The target was a nucleotide-binding domain containing protein from Actinomycetes.

Target sequence: LGEGDHVGVVAGPGRTLLVCGSHTAAAGRQLTYACAGRGAPVVVGTDDALADPDATAARLVRDLAGDLSAGGWAALASERERRAEHDTLAHGESVMRAVVGAVAALREQVDVVVTKGGITGAQVARDGLGAVSARVRGQVLPGVSVWDLMTPGGRAVVQVVVPGNVGDDDALDAALAAVGV

Starting minibinder sequence: MERAVVVSSLDEAVRAIREGIVVVFVIRDRPGEPPTPKAVLVDDRDDDGRLLSDDELKAKIERAIAQ

All structures and outcomes here were computed, and none was confirmed by experiment.

The first candidate carried A64→W, and with it the complex was predicted to be far less stable. In the binder's second helix, A64 had rested against target V132 and hydrogen-bonded through its backbone to target S133. With tryptophan, the binder could not be placed reliably, which suggested too little room for an indole.

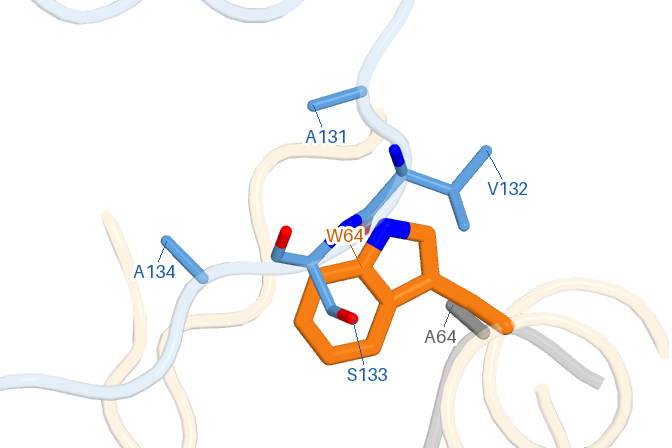
A64→W laid onto the earlier pose, with the old side chain gray, the new one orange, and target residues including V132 and S133 blue. In every panel, a dashed line is a polar contact in that particular model; the text counts only contacts that most of the models share.

What K38→R, A39→L and V40→K together did to predicted binding was weaken it greatly. On the binder's third strand, K38 had touched target S133, A39 had paired backbones with target A134, and V40 had only grazed target V132. No dependable pose remained, and this candidate could not separate the three effects.

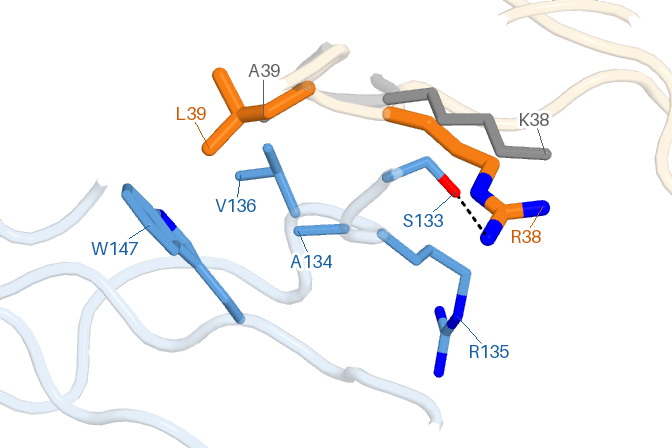
A39→L and K38→R near target S133, A134, R135 and W147.

I'd call K38→E alone a heavy loser for predicted binding. The lysine had lain against target S133, and reversing its charge left the docking uncertain. That contact did not explain so large a loss.

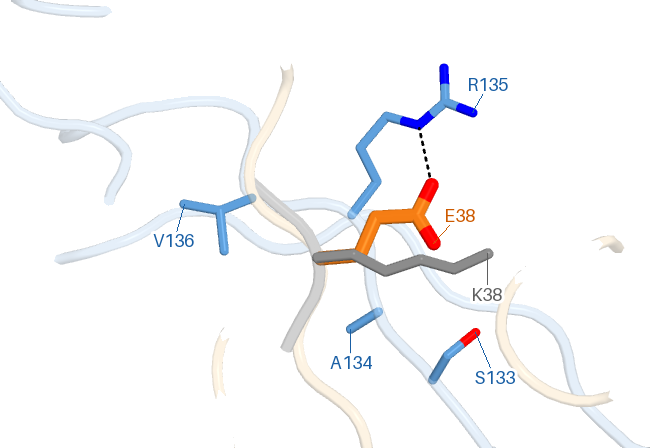
K38→E beside target S133, A134 and R135.

With A39→Y, L41→Y and D43→E, the complex was expected to be much less stable. Binder L41, in the loop after the third strand, had nestled among target A125, A131, V132, S133 and W147, while binder D43 had touched target R126. No convincing arrangement emerged. The phenol rings may have crowded the backbone pairing at positions 39 and 41, though neither was tested alone.

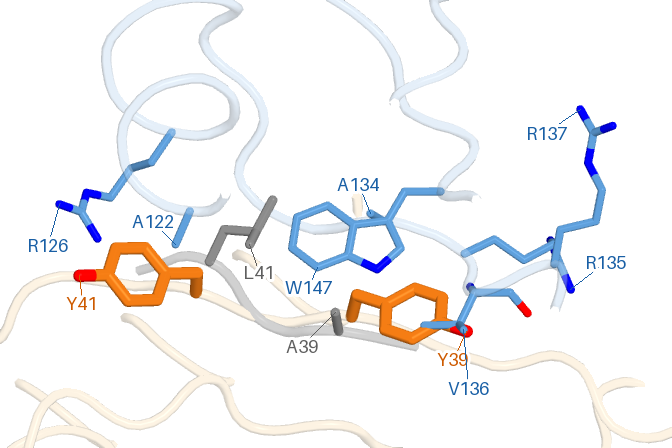
L41→Y and A39→Y laid onto the earlier pose, near target R126, A134 and W147.

What E2→Q, P37→A and L41→F did to modelled binding was weaken it. Binder E2, in the N-terminal loop, had touched target G118, and binder P37, on the third strand, had paired with target V136. The new placement was too uncertain to show whether the lost charge, the lost proline or the larger residue at 41 mattered.

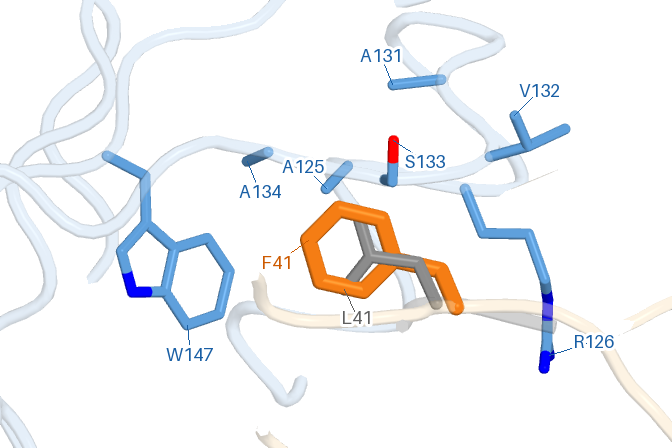
L41→F among target A125, V132 and W147.

I'd call A39→L by itself a loser for computed binding, by a wide margin. The alanine's backbone had bonded to target A134, whereas the leucine variant had no trustworthy pose. Leucine perhaps reached too far to let the strands lie together, which could also have accounted for the earlier combination containing it.

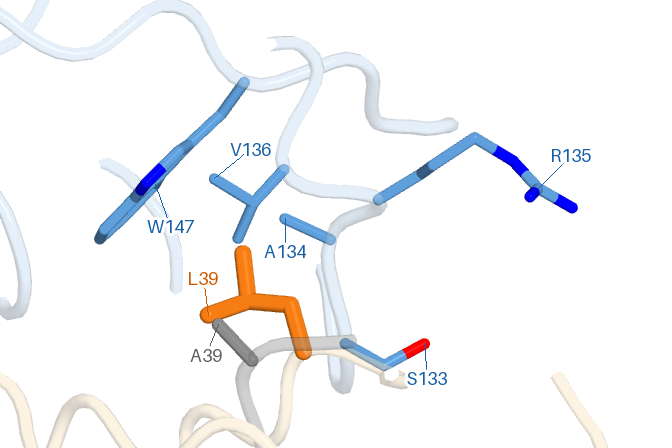
A39→L laid onto the earlier pose, beside target A134, V136 and W147.

Once the binder acquired L41→V, the predicted complex was far less stable. Leucine had filled the largely nonpolar patch around target A125, V132 and W147 and paired backbones with V132. With valine the binder found no settled position, plausibly because the shorter side chain anchored it poorly.

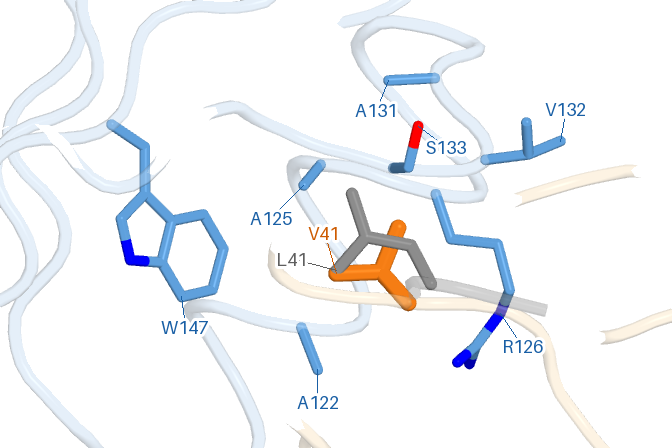
L41→V facing target A125, V132 and W147.

The joint effect of V26→P, K38→E and L41→F was to weaken predicted binding. Binder E38 hydrogen-bonded to target S133, and binder F41 kept leucine's contacts while adding target A122, R126 and A134. Binder E2, however, lost target G118. Position 26 had no lasting target contact before or after, but proline might have disturbed the binder's second strand. Broader contact at 41 did not ensure a better design.

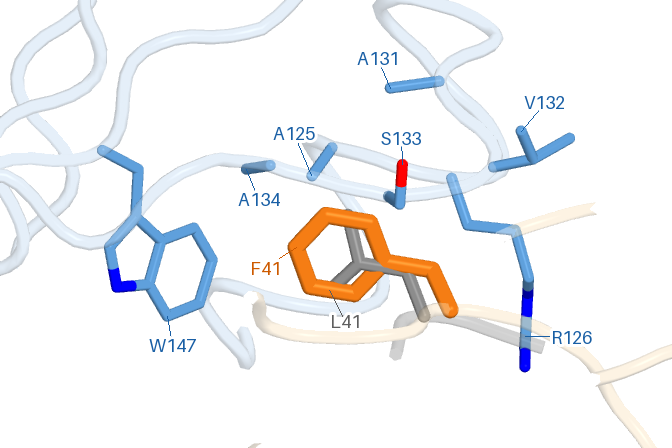
L41→F with target R126, V132, A134 and W147.

I'd call P37→Q a winner for predicted binding, and it replaced the starting design as the running best. Glutamine kept the backbone hydrogen bond and packing with target V136. Elsewhere, binder A39 gained target W147, binder V42 gained target V132, and binder R30 no longer sat near the like charge of target R135. Replacing proline, which lacks a backbone NH, may have let the strand settle more naturally.

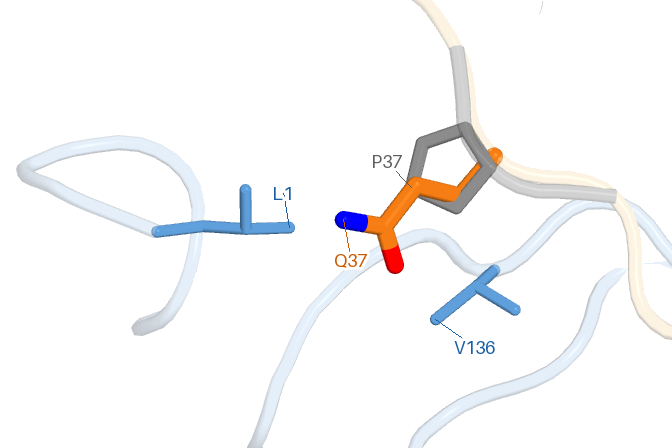
P37→Q near target L1 and V136.

With A39→R added to that design, the complex was computed to be much less stable. Alanine had paired with target A134 and touched target W147, but the arginine variant could not be docked with confidence. A long, charged side chain probably suited this close, nonpolar site badly.

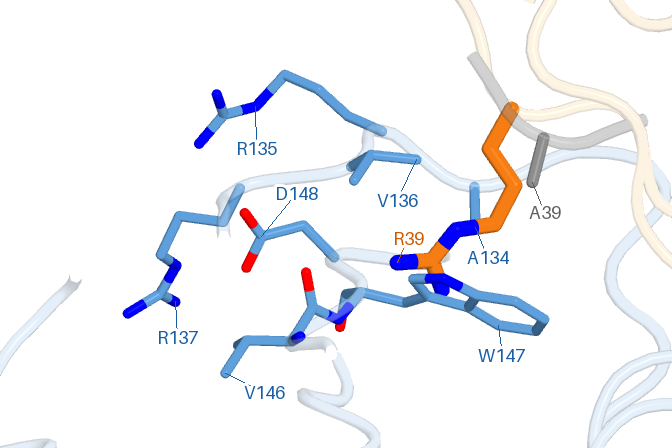
A39→R laid onto the earlier pose, near target A134, V136 and W147.

What A39→V did to predicted binding was strengthen it greatly, making this the running best. Valine preserved the backbone bond to target A134 and packed against both A134 and W147, while binder L41 traded target W147 for A122. Compact and well suited to strands, valine seemed to fill space that alanine left open, without the reach of leucine or arginine.

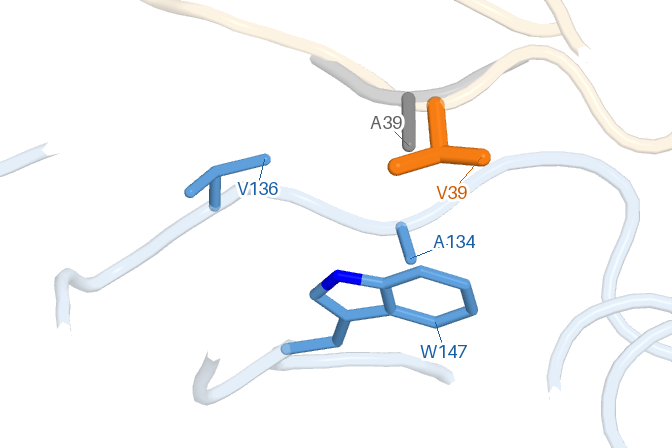
A39→V against target A134, V136 and W147.

I'd call the combination of K38→L, V39→I and V42→E a loser for modelled binding. Binder K38 had by then lain against target R135; leucine kept that contact and added target S133. Binder I39 additionally reached target V136, binder E42 stayed on target V132, and binder Q37 picked up target L1. These contacts did not explain the decline, although crowding at 39 or a charge beside nonpolar V132 was conceivable.

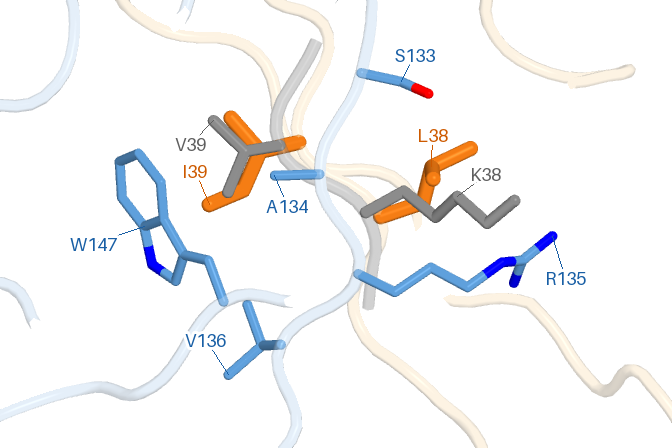
V39→I and K38→L with target S133, R135, V136 and W147.

When the binder took on A64→Y, the complex was predicted to be far less stable. Tyrosine still touched target V132, but the backbone hydrogen bond to target S133 disappeared. Together with the tryptophan result, this suggested that the helix needed a small residue here to approach closely.

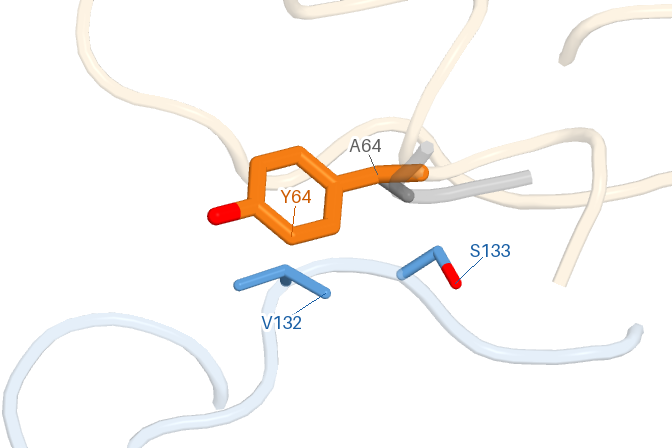
A64→Y beside target V132 and S133.

What E2→M, L41→R and V42→A did to expected binding was weaken it sharply. Binder E2 had contacted target L1, G118 and I119, binder L41 had occupied the patch around target A122, A125 and V132, and binder V42 had also leaned on V132. No credible pose resulted. A charge in leucine's nonpolar seat was a plausible cause, but it was not isolated.

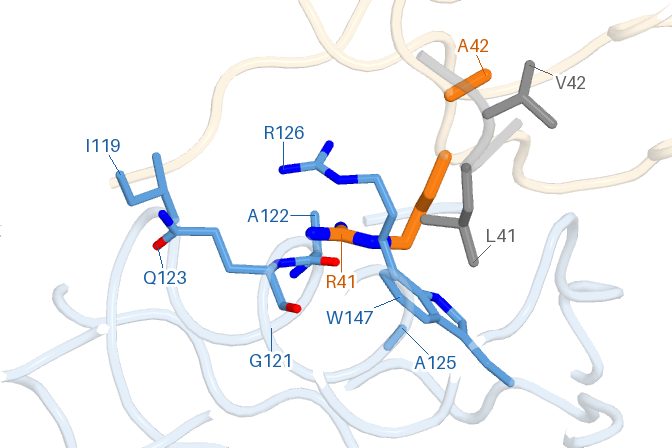
L41→R and V42→A laid onto the earlier pose, near target A122, A125 and R126.

I'd call Q37→N, V39→I and V42→W together a major loser for predicted binding. Binder Q37 had paired with target V136 and hydrogen-bonded to the backbone of target E3, while the two valines had covered target A134, W147 and V132. The variant's placement was unreliable. Asparagine's shorter reach or the added bulk at 39 and 42 could each have contributed.

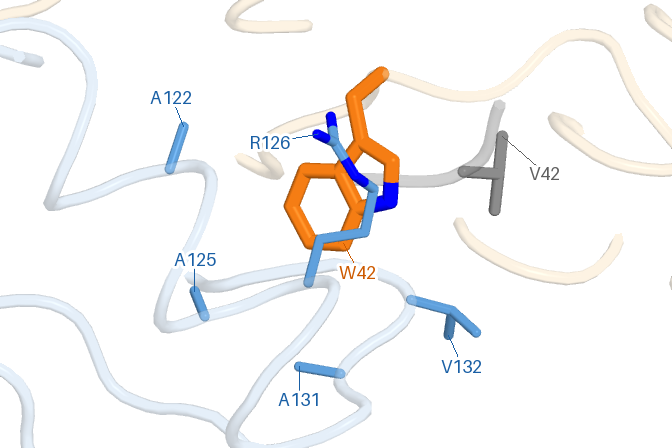
V42→W laid onto the earlier pose, near target R126, A131 and V132.

With M1→S, V22→L and K38→M, the modelled complex was more stable, and this candidate became the running best. On the binder's second strand, V22 had touched target L1, whereas L22 met target A122 and W147. Binder M38 retained target R135 and added A134, and binder S1 gave up methionine's faint contact with target I119. Better nonpolar coverage and removal of a positive charge beside R135 were both plausible benefits, but no single substitution could be credited.

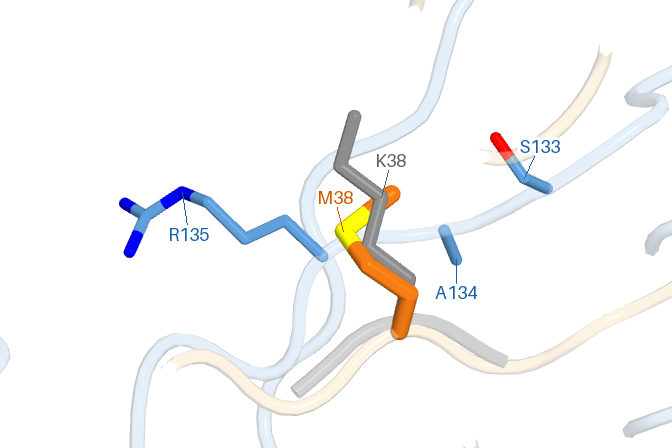
K38→M alongside target S133, A134 and R135.

What L41→V did to predicted binding in this background was weaken it. Valine kept target A125, R126 and V132 and gained a backbone hydrogen bond to R126, but lost target A131 and S133. Binder M38 and V39 also stopped packing against target A134. New contacts from binder V24 to target L1 and binder M38 to target S133, plus a salt bridge from binder D29 to target R135, did not compensate. Valine again appeared too short for this patch.

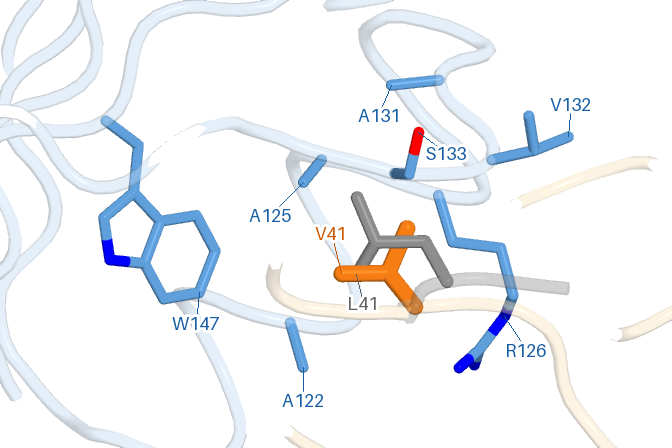
L41→V among target A125, R126, A131, V132 and S133.

The best design overall carried M1→S, V22→L, P37→Q, K38→M and A39→V. It was predicted to bind far better than the start, with a confidently modelled interface.

Final sequence: SERAVVVSSLDEAVRAIREGILVVFVIRDRPGEPPTQMVVLVDDRDDDGRLLSDDELKAKIERAIAQ

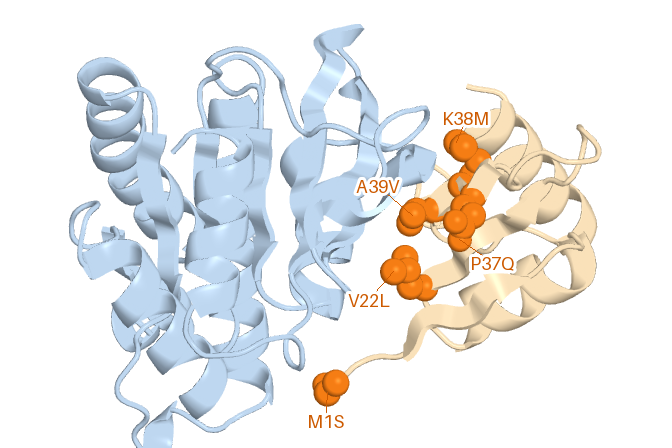
The whole final complex, with the target pale blue, the binder pale orange and side chains that differ from the start as orange spheres.

The predictions favored a binder that laid its third strand and the following loop along the target, with backbone hydrogen bonds from positions 37, 39 and 41 to target V136, A134 and V132, respectively. Single substitutions supported glutamine over proline at 37, a compact valine at 39 against target A134 and W147, leucine over valine at 41, and a small alanine at 64 beside target V132 and S133. Leucine at 22 and methionine at 38 were favored only as part of a group, and valine at 42 supplied nonpolar contact with target V132 but was never varied alone.

The predictions disfavored large aromatics at binder position 64, leucine or arginine at 39, glutamate at 38 and a shortened side chain at 41. Aromatic or charged residues at 41, and isoleucine or tyrosine at 39, appeared only in losing combinations, so the case against them was weaker. Overall, the modelled target preferred intact backbone pairing flanked by closely fitting nonpolar side chains.